User: The target is an antitoxin VbhA domain-containing protein from Pseudomonas: MECKKDTAAMLEWRSRYLAEGILHEEDYDQALRSAEALEHSGVISASEWIEMVRLANTALLKLR

The starting nanobody, numbered sequentially along its chain, is: QVQLVESGGGLVQPGGSLRLSCAASGFTLRFRTMNWVRQPPGKGLEWVSGINHNGSIKTYADSVEGRFTIIRDNDKKMVYLQMTSLKTEDTAVYYCAREYVFVSPGGLENIDVEGQGTQVTVSS

In silico complex, binder last:
Amino acid sequence: MECKKDTAAMLEWRSRYLAEGILHEEDYDQALRSAEALEHSGVISASEWIEMVRLANTALLKLR
Amino acid sequence: QVQLVESGGGLVQPGGSLRLSCAASGFTLRFRTMNWVRQPPGKGLEWVSGINHNGSIKTYADSVEGRFTIIRDNDKKMVYLQMTSLKTEDTAVYYCAREYVFVSPGGLENIDVEGQGTQVTVSS
Repeated sequence: MECKKDTAAMLEWRSRYLAEGILHEEDYDQALRSAEALEHSGVISASEWIEMVRLANTALLKLR
Repeated sequence: QVQLVESGGGLVQPGGSLRLSCAASGFTLRFRTMNWVRQPPGKGLEWVSGINHNGSIKTYADSVEGRFTIIRDNDKKMVYLQMTSLKTEDTAVYYCAREYVFVSPGGLENIDVEGQGTQVTVSS
């Protein structure tokens, strides 16, 4: 069962950090810090946190 | 600016111990896998040990397993290498190294930043 608020937070995070499917190093730490804060506050689940880390890694690796 | 600064090297006799330190700045240490690599005299880089972002996974080269321990302190932005039972073949410049993303530790291919190194000399 997914909460509408959790879905909106993940979509907003993806839009902010992953809009073009790539992530530069200077933004990577901030993207992860932002996602970590959402998980700590309960806005996203642990499984959503893991997926967001995977997405950020994929986007960063495309530049290498 | 991303920076890694190693210290704690020196001259030690075989069987001795040293603790190397690595101070990290300019990035969020808790989001990165960290490694120690070394360069023995006249040889290429050799991977020594790695530790994942929270310390739950530590890996070691066969040549150092059981003698070296990698440790991280994310609050203090430090990584350490505790070396015991040192041998002459451990003589090298030791570098602290950051991995590209925070995944499981994996050898030289994943490293994107290294420090300036600290010399360890094991000699009678």

Advisor: All structures and outcomes here are computed predictions, untested by experiment.

User: Evaluate aspartate in place of the binder's Phe31, with threonine in place of Val101: better binder, worse binder, or equivalent?

Advisor: A worse binder, by prediction. Both changes make hydrophobic positions more polar, but neither this variant nor the start docks reliably, so contacts cannot explain the result.

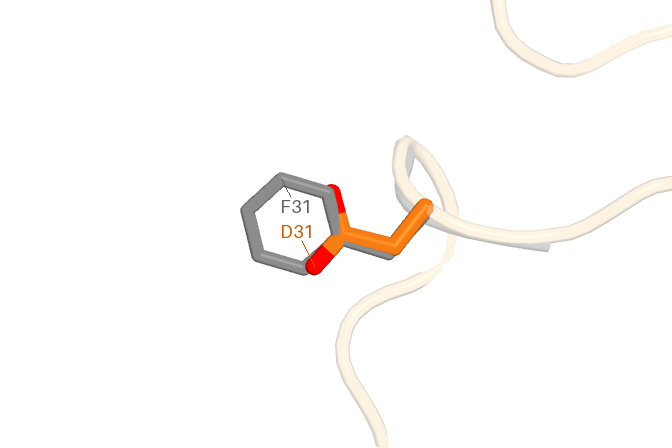
Aspartate (orange) in place of Phe31 (gray), with the old binder overlaid on the new pose and no target residue (otherwise blue) near enough to draw. In every panel, a dashed line is a polar contact in that particular model; some don't hold up in repeat predictions, and the text doesn't count them.

User: State how tryptophan in place of Tyr100, with tyrosine in place of Phe102, alters the interaction.

Advisor: The predicted interaction is diminished. Both positions stay aromatic and grow larger, and the binder's placement remains uncertain.

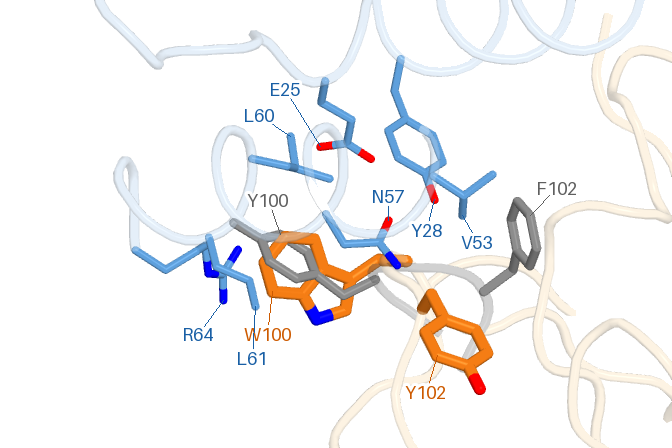
Tryptophan in place of Tyr100 and tyrosine in place of Phe102, with target residues including Tyr28, Asn57 and Leu61.

User: How would leucine in place of Thr28, with tryptophan in place of Phe31, change the interaction?

Advisor: It would be expected to weaken it. Extra hydrophobic bulk in the first binding loop brings no dependable binding mode.

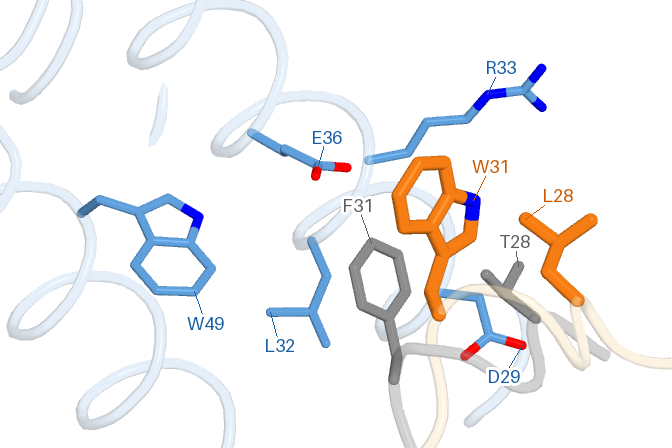
Leucine in place of Thr28 and tryptophan in place of Phe31, near target Asp29, Leu32, Arg33, Glu36 and Trp49.

User: With asparagine in place of Phe27 and tryptophan in place of Tyr100, does the binder attach better?

Advisor: No, it is predicted to attach less well. One aromatic side chain is removed and another enlarged, with no trustworthy contacts to show which matters.

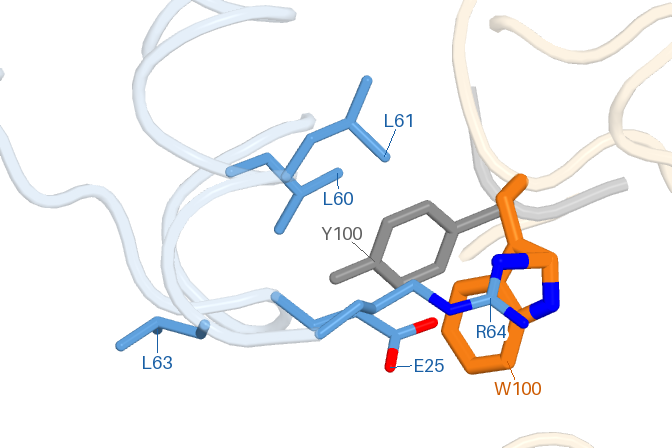
Tryptophan in place of Tyr100, near target Glu25, Leu60, Leu61, Leu63 and Arg64.

User: Predict the consequence for target engagement of arginine in place of Phe31 and asparagine in place of Val101.

Advisor: Weaker engagement is predicted. This second polar pairing also leaves the docking unresolved, though it hints that at least one of these positions prefers a hydrophobic residue. The start remains the working design.

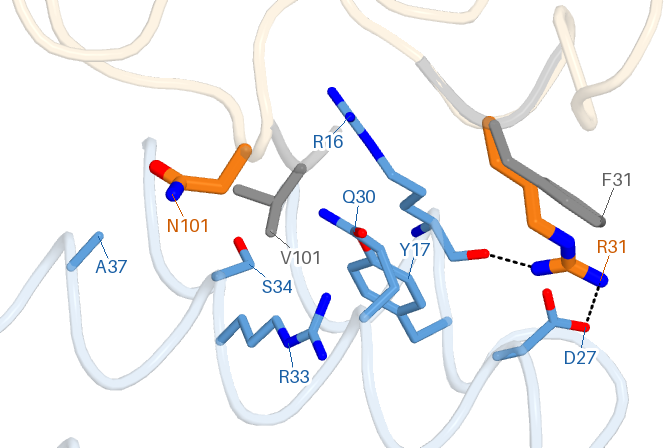
Arginine in place of Phe31 and asparagine in place of Val101, with the old binder overlaid on the new pose, near target residues including Arg16, Tyr17 and Asp27.

User: Evaluate methionine in place of Phe102, with phenylalanine in place of Val103: better, worse, or equivalent?

Advisor: A far better binder in the predictions, and the new working design. The previously uncertain binder now settles against the target's helices. Its Met102 packs against target Leu32, Trp49 and Val53 and makes backbone hydrogen bonds to Tyr28 and Asn57. Its Phe103 rests on target Ile50 and Val53.

Flexible methionine may fit this hydrophobic patch better than a rigid ring, while phenylalanine next door reaches farther than valine. The changes come together, so neither earns the credit alone.

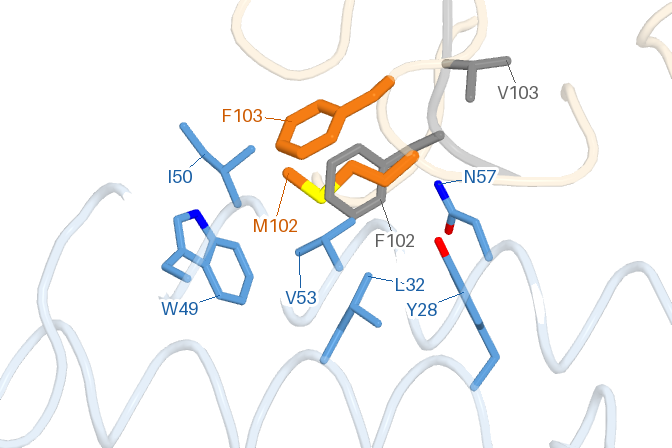
Methionine in place of Phe102 and phenylalanine in place of Val103, with target Tyr28, Leu32, Trp49, Ile50, Val53 and Asn57.

User: State how tyrosine in place of Phe27, with tryptophan in place of Phe31, alters the interaction.

Advisor: The modelled interaction is greatly diminished. In the working design, Phe27 only grazes target Asp29, while Phe31 lies against target Asp29, Leu32, Arg33 and Glu36. The variant has no reliable placement, perhaps because tryptophan is too large for that spot.

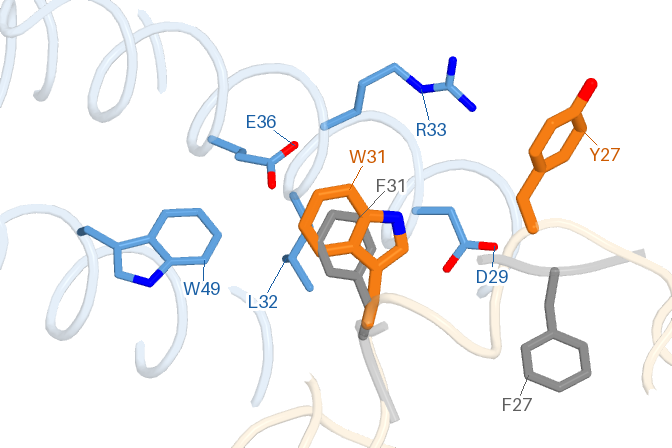
Tyrosine in place of Phe27 and tryptophan in place of Phe31, near target Asp29, Leu32, Arg33, Glu36 and Trp49.

User: How would tryptophan in place of Phe31, with leucine in place of Met102, change the interaction?

Advisor: It would weaken it sharply, according to the prediction, leaving no clear binding mode. Both original side chains touch target Leu32, so a larger ring and a branched chain may crowd the same area.

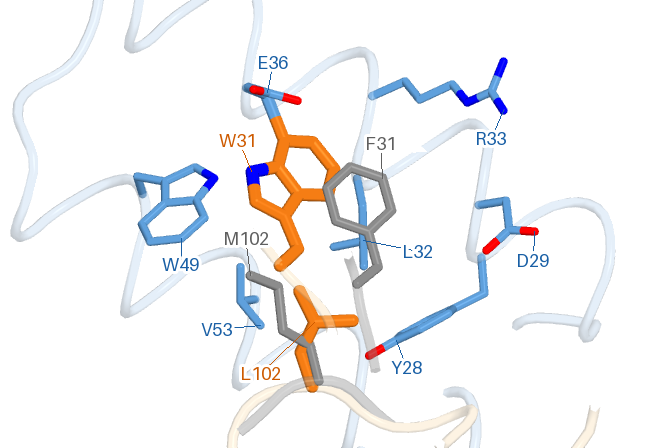
Tryptophan in place of Phe31 and leucine in place of Met102, with target residues including Leu32, Trp49 and Val53.

User: With tryptophan in place of Phe31 and glutamate in place of Asp112, does the binder attach better?

Advisor: No, predicted attachment is far poorer, and the docking becomes uncertain. Binder Asp112 sits near the similarly charged target Glu25, and glutamate keeps that charge. Tryptophan at 31 is common to these three steep declines, making it the likely cause, although it is not tested alone.

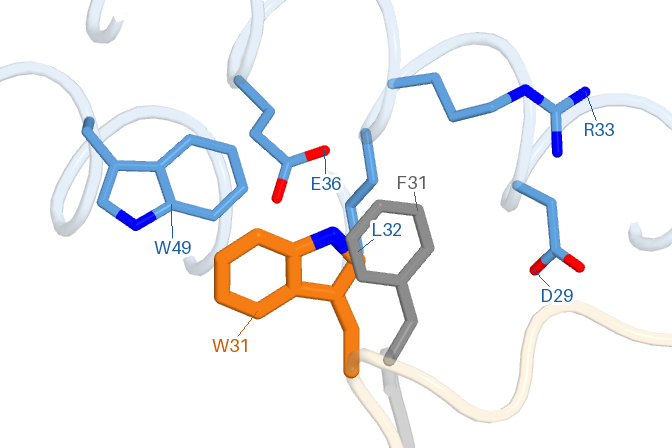
Tryptophan in place of Phe31, overlaid on the earlier design's pose, with target Asp29, Leu32, Arg33, Glu36 and Trp49.

User: Predict the consequence of lysine in place of Arg98 for target engagement.

Advisor: Stronger engagement is predicted, and Lys98 joins the working design. Arginine forms a salt bridge with target Glu25, which lysine hardly reaches, while binder Val101 gains packing against target Leu60. The smaller side chain may let the loop settle differently, but the contacts at 98 alone do not explain the gain.

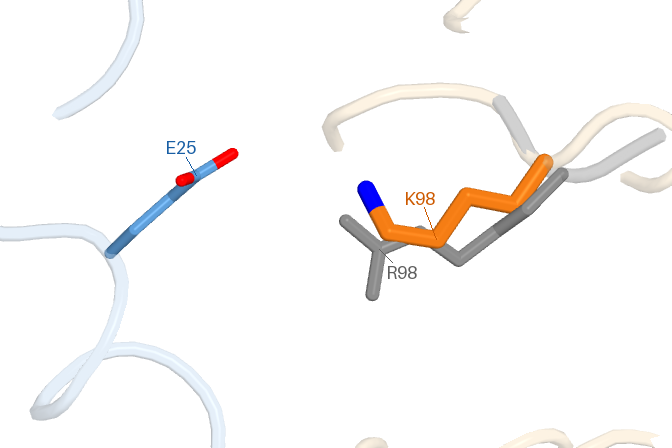
Lysine in place of Arg98, beside target Glu25.

User: Evaluate phenylalanine in place of Arg32, with glycine in place of Asp112: better, worse, or equivalent?

Advisor: A far worse binder, as modelled. Phenylalanine keeps arginine's packing against target Tyr28 but loses its salt bridge to Asp29. Nearby, binder Thr28 and Phe31 stop packing against that aspartate, and Thr28 loses its hydrogen bond to target Arg33. Glycine gives up only a faint contact with target Arg64, so position 32 seems the likelier cause, though added flexibility could contribute.

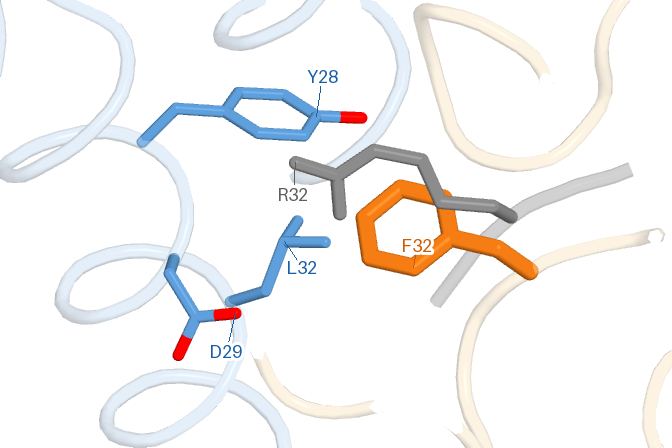
Phenylalanine in place of Arg32, with target Tyr28, Asp29 and Leu32.

User: State how serine in place of Arg30, with leucine in place of Tyr100, alters the interaction.

Advisor: The computed interaction is diminished. Arg30 forms a salt bridge with target Glu36, whereas the short, neutral serine makes no lasting contact. Tyr100 lies against target Leu61 and Arg64, and leucine retains only Arg64. Either loss could matter.

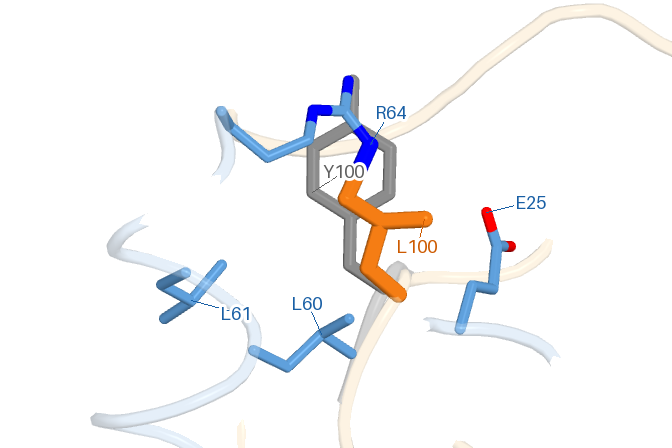
Leucine in place of Tyr100, with target Glu25, Leu60, Leu61 and Arg64.

User: How would aspartate in place of Phe31, with tyrosine in place of Val101, change the interaction?

Advisor: It would be expected to weaken it greatly, and the binder no longer docks convincingly. Aspartate would put a negative charge where Phe31 meets target Asp29 and Glu36. Tyrosine may overfill the space Val101 occupies among target Tyr28, Asn57, Leu60 and Leu61.

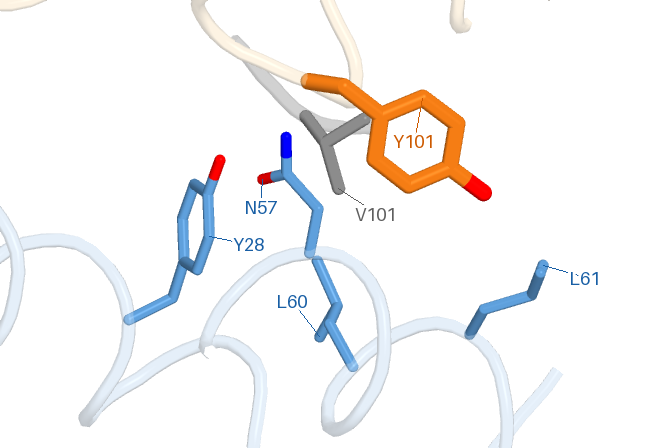
Tyrosine in place of Val101, with target Tyr28, Asn57, Leu60 and Leu61.

User: With leucine in place of Met102 and valine in place of Phe103, does the binder attach better?

Advisor: No, it attaches far less well in the prediction and loses its defined placement. Leucine may not follow methionine's path along target Leu32, Trp49 and Val53, and valine offers less surface to target Ile50 and Val53. Both replacements are hydrophobic, which suggests that shape and reach matter too.

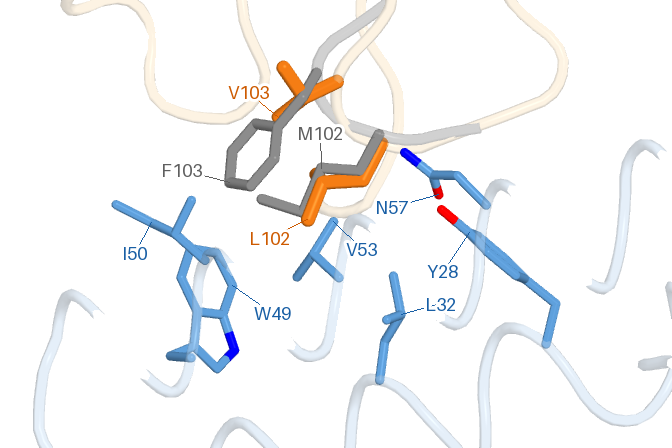
Leucine in place of Met102 and valine in place of Phe103, with target residues including Leu32, Trp49, Ile50 and Val53.

User: Predict the consequence for engagement of tyrosine in place of Phe31 and lysine in place of Arg32.

Advisor: Much weaker engagement is predicted, with no dependable binding mode, although both changes are conservative. Tyrosine's hydroxyl may not fit where Phe31 meets the target helix. Lysine lacks the flat guanidinium group that may help Arg32 both lie against target Tyr28 and pair with Asp29.

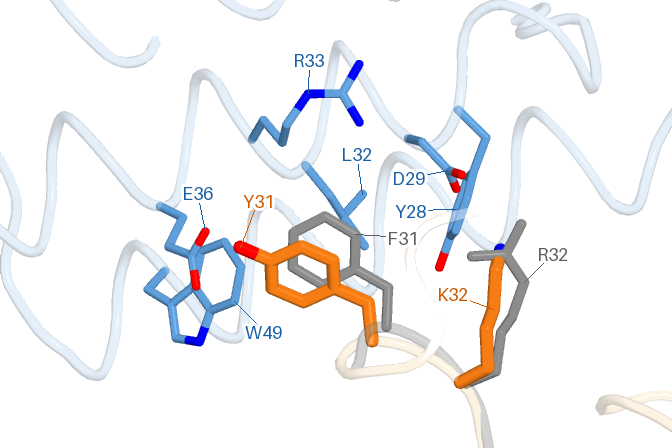
Tyrosine in place of Phe31 and lysine in place of Arg32, overlaid on the earlier design's pose, with target residues including Tyr28, Asp29 and Glu36.

User: Evaluate proline in place of both Tyr100 and Gly106: better, worse, or equivalent?

Advisor: A better binder by prediction, and both changes are kept. Pro100 touches target Leu61 and Arg64 as tyrosine does, and position 106 has no persistent target contact before or after. These contacts do not explain the gain. Proline restricts the backbone, so one or both changes may steady the third binding loop in its bound shape.

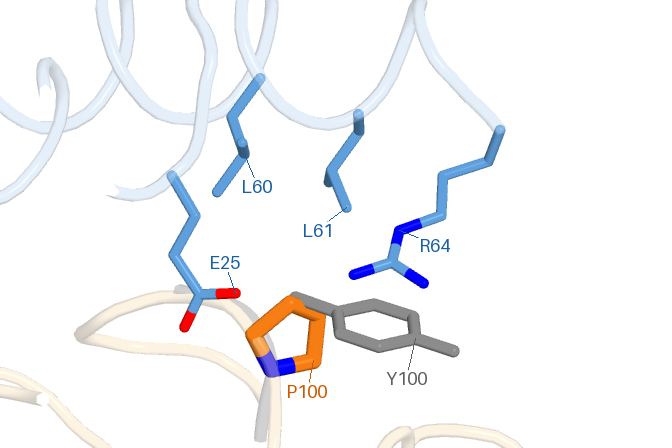
Proline in place of Tyr100, with target Glu25, Leu60, Leu61 and Arg64.

User: Which design ranks highest overall?

Advisor: The one carrying Lys98, Pro100, Met102, Phe103 and Pro106. It ranks far above the start and has a confidently predicted interface: QVQLVESGGGLVQPGGSLRLSCAASGFTLRFRTMNWVRQPPGKGLEWVSGINHNGSIKTYADSVEGRFTIIRDNDKKMVYLQMTSLKTEDTAVYYCAKEPVMFSPPGLENIDVEGQGTQVTVSS

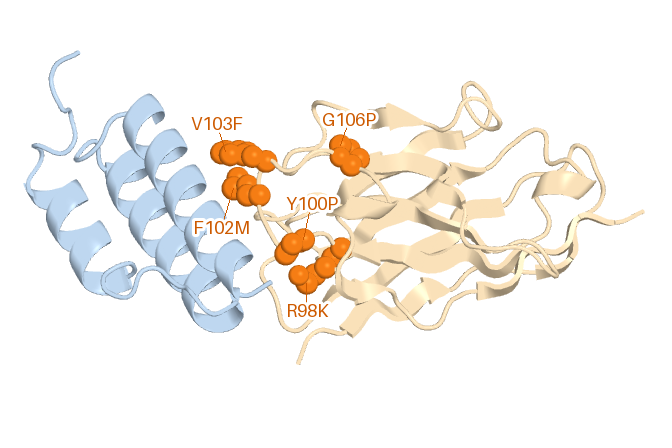
The whole complex, with the target pale blue, the binder pale orange and side chains that differ from the start as orange spheres.

User: What does this target want from a binder?

Advisor: The predictions favor a closely fitted hydrophobic stretch in the third loop. Compact Val101 sits among target Tyr28, Asn57, Leu60 and Leu61. Flexible Met102 covers target Leu32, Trp49 and Val53, with backbone hydrogen bonds to Tyr28 and Asn57, and aromatic Phe103 covers target Ile50 and Val53. Prolines at 100 and 106 are favored as a pair.

In the first loop, they favor a plain phenyl ring at 31 against target Leu32, Arg33 and Glu36, flanked by polar partners. Binder Thr28 hydrogen-bonds to target Asp29 and Arg33, Arg30 pairs with target Glu36, and Arg32 pairs with target Glu25 and Asp29. Position 98 does better with lysine than arginine, and in the final design that lysine forms a salt bridge with target Glu25. Binder Asp112 pairs with target Arg64, despite lying near Glu25.

The predictions argue against enlarging or charging position 31, removing the arginines at 30 and 32, putting polar or bulky residues at 101, and combining leucine at 102 with valine at 103. All these warnings come from paired changes, so the blame on any single position is an inference.